# Designing a minibinder for an OsmC family peroxiredoxin

The target is an OsmC family peroxiredoxin from Bacteroidota.

Target sequence: MQSQEFSTRDLKSIKNSSVVHKRHLVLHEKYQKNPATAWITDSAEVNGINLQDPFRTKVSINNEMKVPFRIGVHKAVGGDHDFPNPGDLLCASLASCFESTVRMISNKLGIELFETKVRATAQVDVRGTLMIDKSVPVGFQSMHIDVLIIAKNTNEKLLHKLIEGAKRSCIVYQTIKKGIPITLNADVKIKN

Starting binder: MKKFTKKEKRLIAAQIVALDVMMSDDIEEAIKKYLESIDNDDDDDDDGGMTDEELKKLVEFLLQ

A model of the two together, with the target as the first chain:
């Protein structure tokens, strides 16, 4: 028994106190044995209401939830700026996914966090979506993440590596960075 | 400036290498790169006196 040297006994204490390790251990075994069970589908749905007012709607996030999320439109494209707009939702998705990833990795590895703050922003020129200037791209032209991490009993090198690890394993970050295919199926009908 | 104990230095080294392995999956290369980086830096970034095999064992355990 090595009383002065750091050992796997000390790491066992970290692992035993990690809720992420406990939950992921079960999932890792499951997905190793049956990879098909690792496929999930996230979803959101909008059913049109008050079709005469395109500047407000409601979105159902996840079919199992019945709490609608109100969506508005930015003033710069003619909305009232009274609810978060679709671009804000993309930024929120990035910020929350990144912050959650930082905390999950930290919990699993025994990194003792004191404070986290993640802010995501995006830049867009609305002349594109308004068709004022066809040379202007319609979508976001850049996104930026500001990350604050305050942690105990560690150094800055480790915390910068933690951020790099979070970039690598954050689903939303990797989705936006790489770009992915979008398919569309339309069902169009005429009302008589 | 905080001075880390030998035990704290070993934990930090294992955590850094574990993060590199999560990003690259090659534990032997991650250990080699880490040990090369501390040879070029101040003593405060060292591994707390671990052998390569001790560091590997800690990293493998941490990543289970």
């Amino acid at each position: 028994m090595q009383s002065q040297e750091f050992s796997t006994r000390d790491l066992k204490s970290i692992k035993n106190s990690s809720v992420v390790h406990k939950r992921h251990l079960v999932l890792h075994e499951k997905y190793q044995k049956n990879p098909a069970t690792a496929w999930i589908t996230d979803s959101a749905e909008v059913n049109g209401i008050n079709l005469q007012d395109p500047f407000r709607t409601k979105v159902s996030i996840n079919n199992e939830m019945k709490v609608p999320f109100r969506i508005g439109v930015h003033k710069a494209v003619g909305g009232d700026h009274d609810f978060p707009n679709p671009g804000d939702l993309l930024c929120a998705s990035l910020a929350s996914c990144f912050e959650s990833t930082v905390r999950m990795i930290s919990n699993k590895l025994g990194i003792e966090l004191f404070e986290t703050k993640v802010r995501a922003t995006a830049q867009v020129d609305v002349r594109g979506t308004l068709m004022i200037d066809k040379s202007v791209p319609v979508g976001f032209q850049s996104m930026h993440i500001d990350v604050l991490i305050i942690a105990k009993n560690t150094n800055e090198k480790l915390l910068h590596k933690l951020i790099e690890g979070a970039k690598r394993s954050c689903i939303v970050y990797q989705t936006i960075k790489k770009g992915i295919p979008i398919t569309l199926n339309a069902d169009v009908k005429i009302k008589n | 400036m905080k001075k880390f104990t030998k035990k704290e230095k070993r934990l930090i080294a294992a955590q850094i290498v574990a993060l590199d392995v999560m990003m690259s999956d090659d534990i032997e290369e991650a250990i080699k790169k880490y040990l090369e980086s501390i040879d070029n830096d101040d003593d405060d970034d060292d591994d707390g006196g671990m052998t390569d095999e001790e560091l590997k064992k800690l990293v493998e355990f941490l990543l289970q």

All structures and outcomes here are computed, so they are plausible guesses rather than measurements.

## Mutant 1: I12T

Problem: What happens when a smaller, polar threonine replaces Ile12 in the binder's first helix?

Solution: The mutant underperforms in silico, and the starting design remains the incumbent. Ile12 rests against target Thr154, whereas threonine meets target Leu158. Binder Lys57 also loses target Thr8. These small shifts do not clearly explain the result.

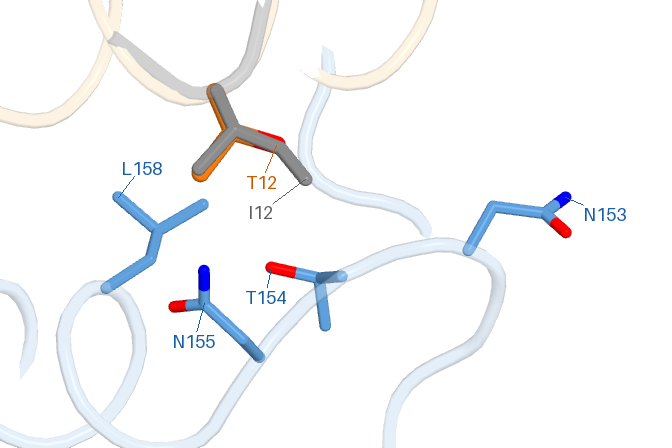
I12T beside target Thr154 and Leu158, with the old side chain gray, the new one orange and target residues blue. Here and below, any dashes link polar atoms that lie close in one sampled model; the discussion ignores those that don't recur across predictions.

## Mutant 2: I16Q+L58I+L62N

Problem: How do a glutamine in the binder's first helix and two leucine replacements in its third affect the design?

Solution: They are predicted to weaken binding greatly. In the incumbent, Ile16 lies against target Lys157, Leu158 and Lys161, while binder Leu58 and Leu62 together cover target Phe6, Leu11 and Leu109. The mutant cannot be placed reliably, so its contacts are unknown. Polar amides may suit these greasy surfaces poorly.

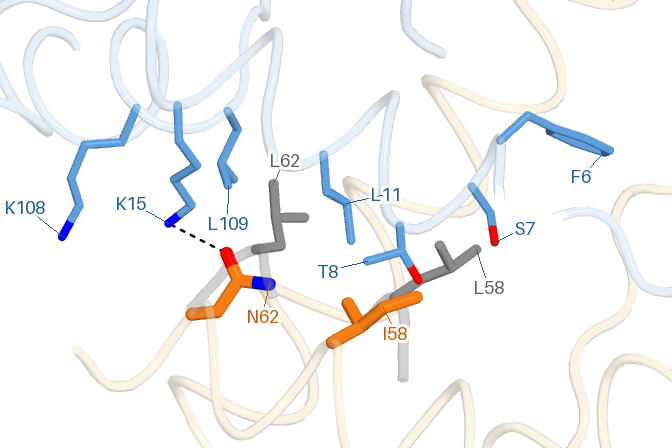
L58I and L62N near target Phe6, Leu11 and Leu109.

## Mutant 3: F4L+L19I+D47Y

Problem: What follows from two binder loop mutations and a change of side-chain branching in the first helix?

Solution: The combination is expected to enhance affinity and becomes the incumbent. Binder Ile19 keeps leucine's contacts with target Leu109, Lys161 and Leu162 and adds Ile105, perhaps fitting this hydrophobic patch more closely. Binder Leu4, like phenylalanine, touches target Asn153 and Thr154, while neither residue at 47 makes lasting contact. Binder Ile12 also gains target Asn155 and Leu158. No single mutation can take the credit.

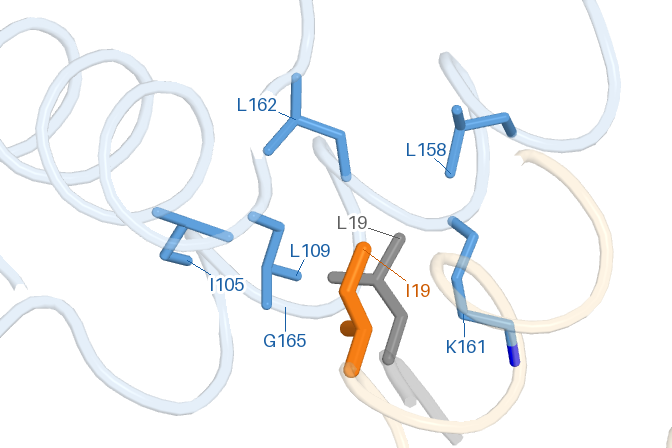
L19I among target Ile105, Leu109, Lys161 and Leu162.

## Mutant 4: K2E+R10H+A18R+D41E

Problem: How does the binder respond to rearranged charges in its loops and first helix?

Solution: The mutant is far inferior by the score, with no dependable bound arrangement. In the incumbent, Lys2 hydrogen-bonds to target Asn153, Arg10 lies along target Glu5 and Phe6, Ala18 touches target Leu109, and Asp41 pairs with target Lys157. A bulky, charged arginine beside that leucine may be costly, but any of the mutations could contribute.

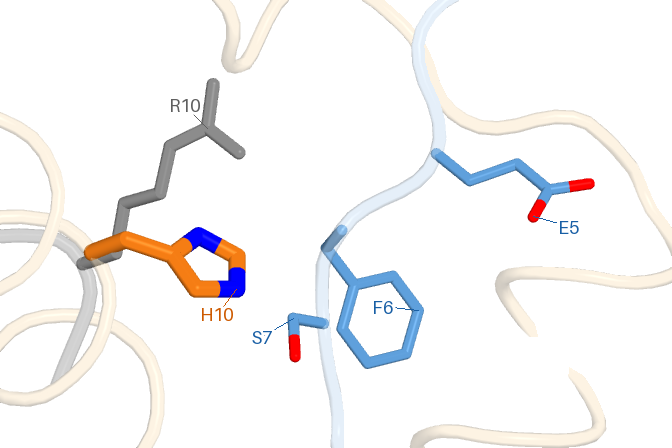
R10H beside target Glu5, Phe6 and Ser7.

## Mutant 5: S24T+F61V+L62A

Problem: What if two side chains in the binder's third helix shrink while Ser24 in its first becomes threonine?

Solution: Predicted affinity is about unchanged, and the incumbent stays. Val61 retains phenylalanine's contacts with target Thr8, Leu11 and Lys12 but loses Lys15. Binder Ala62 gives up target Leu11 and Leu109 and gains a backbone hydrogen bond to Lys15. Binder Thr24 loses a marginal contact with target Arg168. Large side chains at 61 and 62 thus appear dispensable.

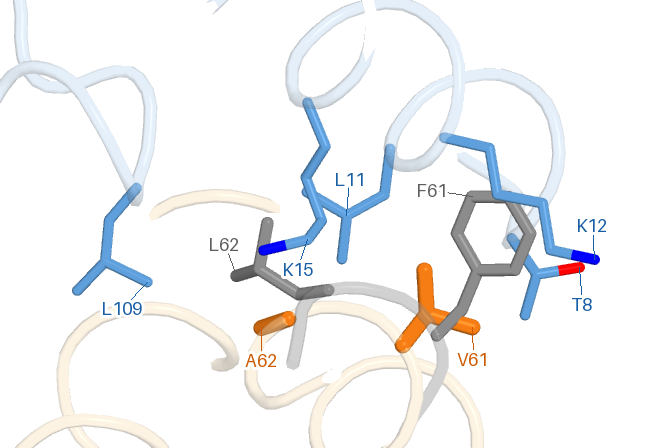
F61V and L62A near target Thr8, Leu11, Lys15 and Leu109.

## Mutant 6: I19L+D41E+F61E

Problem: What comes of restoring binder Leu19 while placing glutamates at loop position 41 and helix position 61?

Solution: This set is expected to reduce affinity. Leu19 loses target Ile105, and Glu41 lacks aspartate's salt bridge to target Lys157. Binder Glu61 forms a salt bridge with target Lys15, but also brings charge beside target Leu11, where the aromatic ring lay. The new pairing apparently does not offset the combined costs.

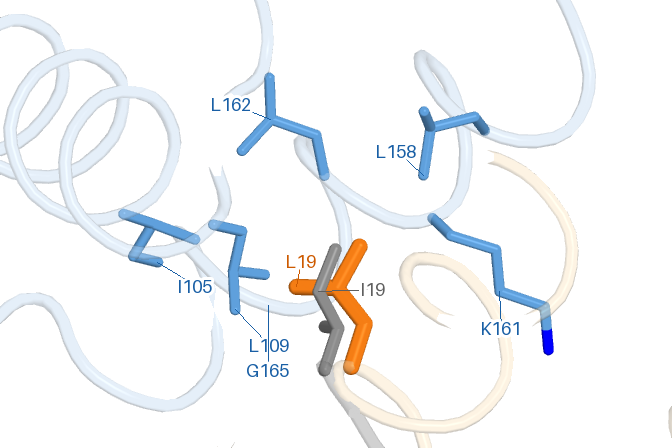
I19L among target Ile105, Leu109 and Leu162.

## Mutant 7: L62N

Problem: What does asparagine at position 62, near the binder's end, do on its own?

Solution: It underperforms by a wide margin in silico. Leu62 nestles against target Leu11 and Leu109, whereas asparagine only grazes target Leu11 and Lys15. Since alanine is tolerated in mutant 5, the likely trouble is a polar amide facing a hydrophobic patch, more than lost bulk.

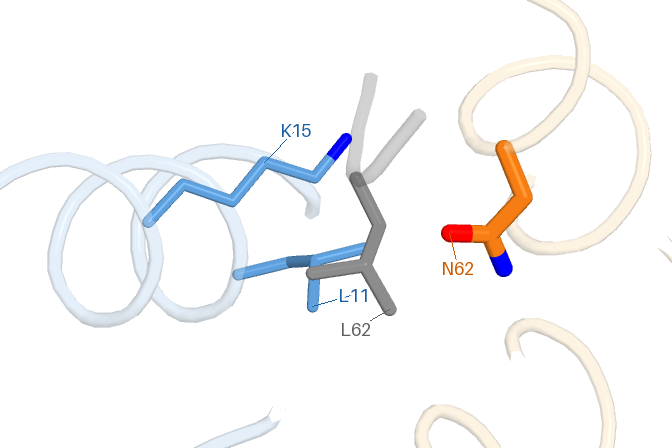
L62N near target Leu11 and Lys15, with the old binder laid onto the new pose.

## Mutant 8: R10W+M23Q+Q64E

Problem: How do tryptophan and glutamine in the binder's first helix fare alongside a terminal glutamate?

Solution: The mutant is inferior by the score. Trp10 touches target Ser3 in place of arginine's partners, Glu5 and Phe6. Binder Gln23 keeps target Gly165 and Arg168 but loses methionine's contact with Ser169 and the backbone hydrogen bond to Arg168. Binder Glu64 exchanges a backbone hydrogen bond for a salt bridge with target Lys15, seemingly too little compensation.

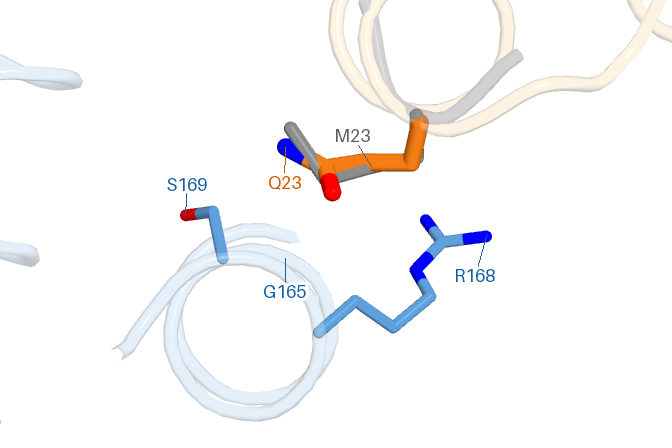
M23Q beside target Gly165, Arg168 and Ser169.

## Mutant 9: D25E+I38L+D41S+Q64H

Problem: What is the effect of four mutations outside the binder's helices?

Solution: The mutant roughly ties in silico and is not kept. The longer Glu25 turns a faint contact with target Arg168 into a salt bridge, while Ser41 loses the bridge to target Lys157. Binder Leu38 remains marginal, and His64 loses the backbone hydrogen bond to target Lys15. These peripheral changes may cancel or simply matter little.

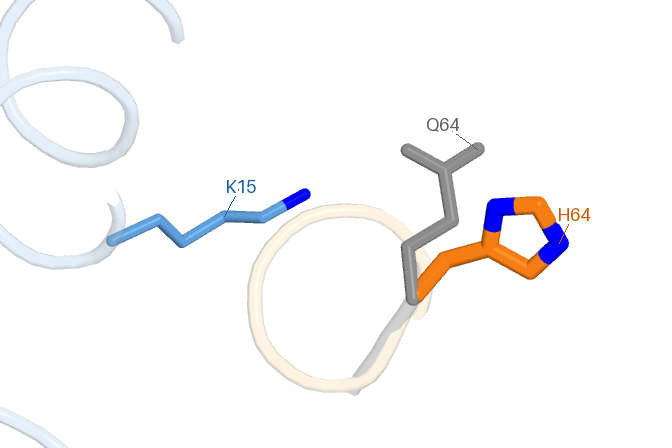
Q64H beside target Lys15.

## Mutant 10: R10E+M23Y+S37E+L63F

Problem: What happens when the binder's helices receive two glutamates and two aromatic rings?

Solution: Binding is predicted to weaken sharply. Tyr23 adds hydrogen bonds to target Ser169 and the Gly165 backbone. However, binder Glu10 scarcely reaches target Phe6 and loses Glu5, which may repel it, and binder Leu11 also loses target Phe6. Binder positions 37 and 63 make little contact before or after.

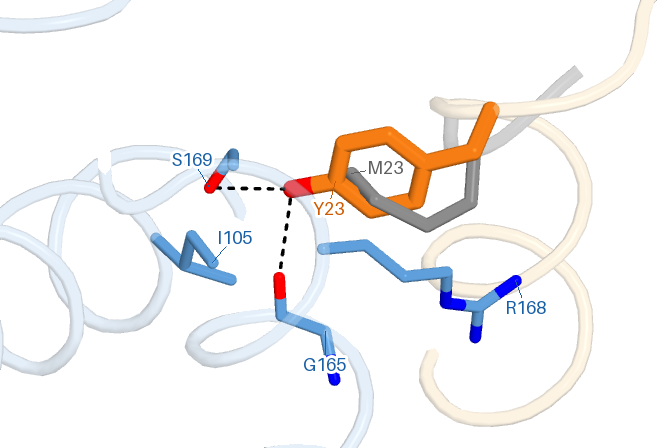
M23Y near target Gly165, Arg168 and Ser169.

## Mutant 11: I12T

Problem: How does threonine at binder position 12 fare in an incumbent carrying F4L+L19I+D47Y?

Solution: Here it is predicted to strengthen binding, and it is carried forward. Isoleucine touches target Thr154, Asn155 and Leu158; threonine keeps Leu158 and hydrogen-bonds to Thr154. Binder Ser37 and Asp44 gain backbone hydrogen bonds to target Lys157 and Asn155, respectively, although binder Asp41 loses its salt bridge. The Thr154 bond is absent in mutant 1, suggesting that the surrounding sequence decides whether the hydroxyl finds a partner.

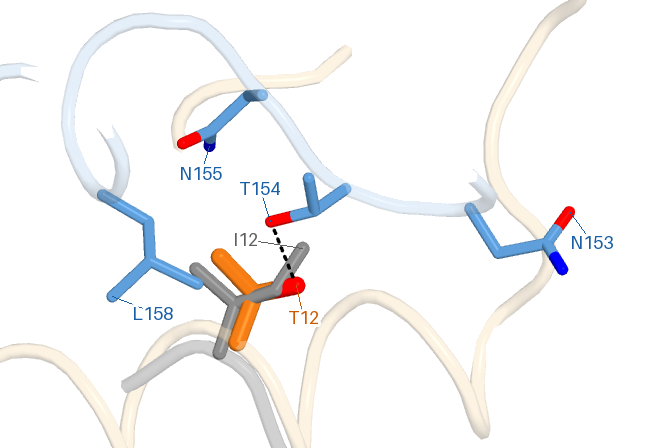
I12T with target Thr154, Asn155 and Leu158.

## Mutant 12: L4F+T12I+F61E

Problem: What if binder positions 4 and 12 revert while position 61 becomes glutamate?

Solution: Reduced affinity is expected. Ile12 cannot keep the hydrogen bond to target Thr154, though Phe4 adds contact with target Asn155. Binder Glu61 again pairs with target Lys15 but loses the ring's packing against Lys12 and Lys15. New salt bridges elsewhere, to target Lys157 and Arg168, apparently fail to make up the difference.

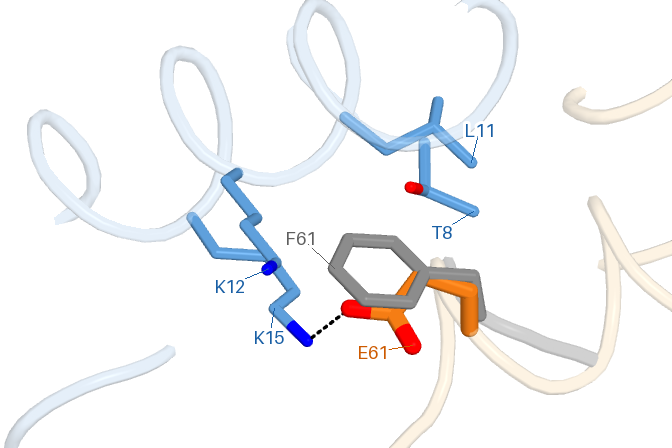
F61E beside target Thr8, Leu11, Lys12 and Lys15.

## Mutant 13: M1Q+D20E+D41E+L62A

Problem: How does the binder fare with a new first residue, two longer acidic side chains and alanine at 62?

Solution: This mutant outperforms the incumbent in silico and replaces it. Glu20, in the first helix, keeps aspartate's salt bridge to target Lys161 but no longer packs against it. Binder Ala62 retains target Leu11 and loses Leu109. Binder positions 1 and 41 have no stable target partner before or after. The contacts do not explain the gain.

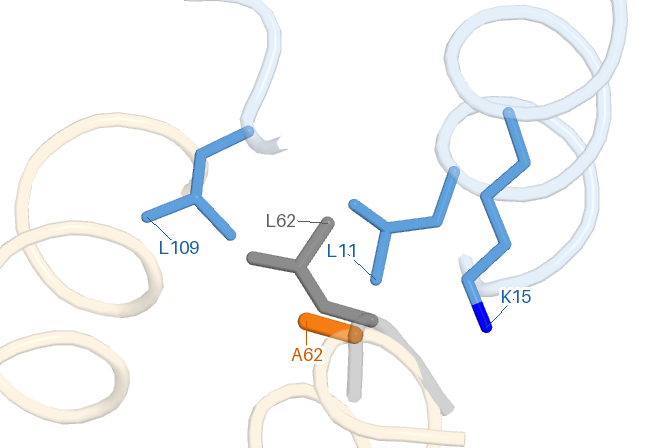
L62A near target Leu11, Lys15 and Leu109.

## Mutant 14: E8V+R10M+M23F+L58S

Problem: What results from three hydrophobic replacements in the binder's first helix and a serine in its third?

Solution: By the score, the mutant is greatly inferior. Leu58 spans target Phe6, Ser7, Thr8 and Leu11, whereas serine only brushes the last. Binder Met10 loses arginine's salt bridge to target Glu5. Binder Val8 still touches target Asn153, and Phe23 trades target Glu164 for Ser169. Poorer coverage around target Phe6 is a plausible cause, although binder Thr12 also loses its hydrogen bond.

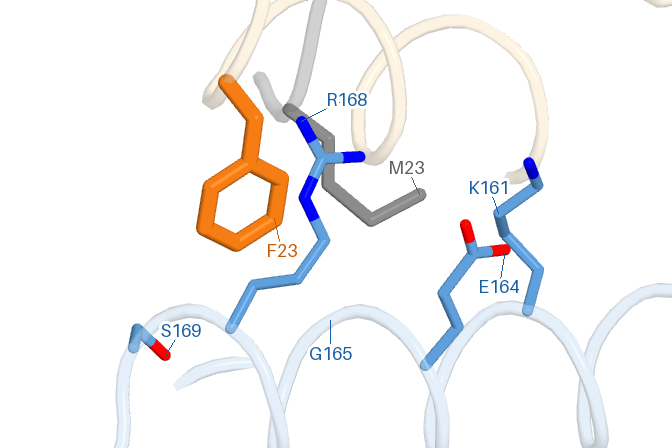
M23F near target Glu164, Gly165, Arg168 and Ser169.

## Mutant 15: K6L+T12H+I16M+A62W

Problem: What do three mutations in the binder's first helix do together with tryptophan at 62?

Solution: They are expected to reduce affinity substantially. His12 hydrogen-bonds to target Asn155 and the Asn153 backbone instead of Thr154, and loses Leu158. Binder Leu4 and Glu8 lose their hold on that target loop, perhaps displaced by the ring. Binder Met16 keeps isoleucine's partners, Leu6 loses a faint contact with target Ser3, and Trp62 adds target Ile14 and Leu109. Added contacts alone do not ensure a better prediction.

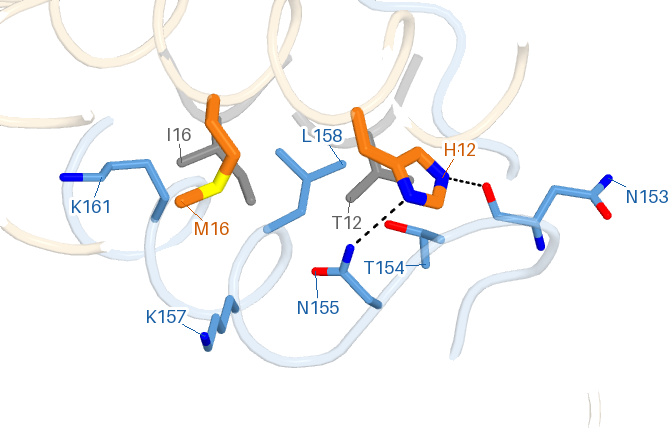
I16M and T12H near target Asn153, Thr154, Asn155 and Leu158.

## The resulting design

Mutant 13 is the overall best and is far superior to the start by the score. It carries M1Q+F4L+I12T+L19I+D20E+D41E+D47Y+L62A.

Final binder: QKKLTKKEKRLTAAQIVAIEVMMSDDIEEAIKKYLESIDNEDDDDDYGGMTDEELKKLVEFALQ

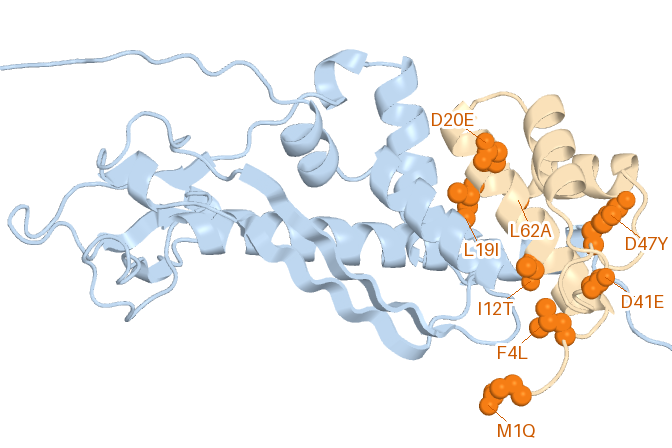
The final complex, with the target pale blue, the binder pale orange and side chains that differ from the start as orange spheres.

## What this target wants from a binder

The predictions favor a largely hydrophobic face on the binder's first helix, with Ile16, Ala18, Ile19 and Met23 covering target Ile105, Leu109 and the helix from Lys157 to Arg168. Polar groups complete this face: Gln15 bonds to the target backbone at Leu109 and Gly110, Glu20 pairs with target Lys161, and Arg10 with target Glu5. Threonine is favored at binder position 12 in the setting where it bonds to target Thr154.

Around target Phe6 and Leu11, the predictions favor nonpolar cover from binder Leu11, Leu58, Phe61 and Ala62. Valine at 61 appears tolerable, and leucine also serves at 62.

The clearest thing to avoid in the binder is asparagine at 62. Replacing Arg10, Ile16 or Met23, or introducing Ser58 or Glu61, also looks unfavorable, though these mutations appear only in combinations. Extra salt bridges at the rim are not predicted to be a dependable substitute for nonpolar packing.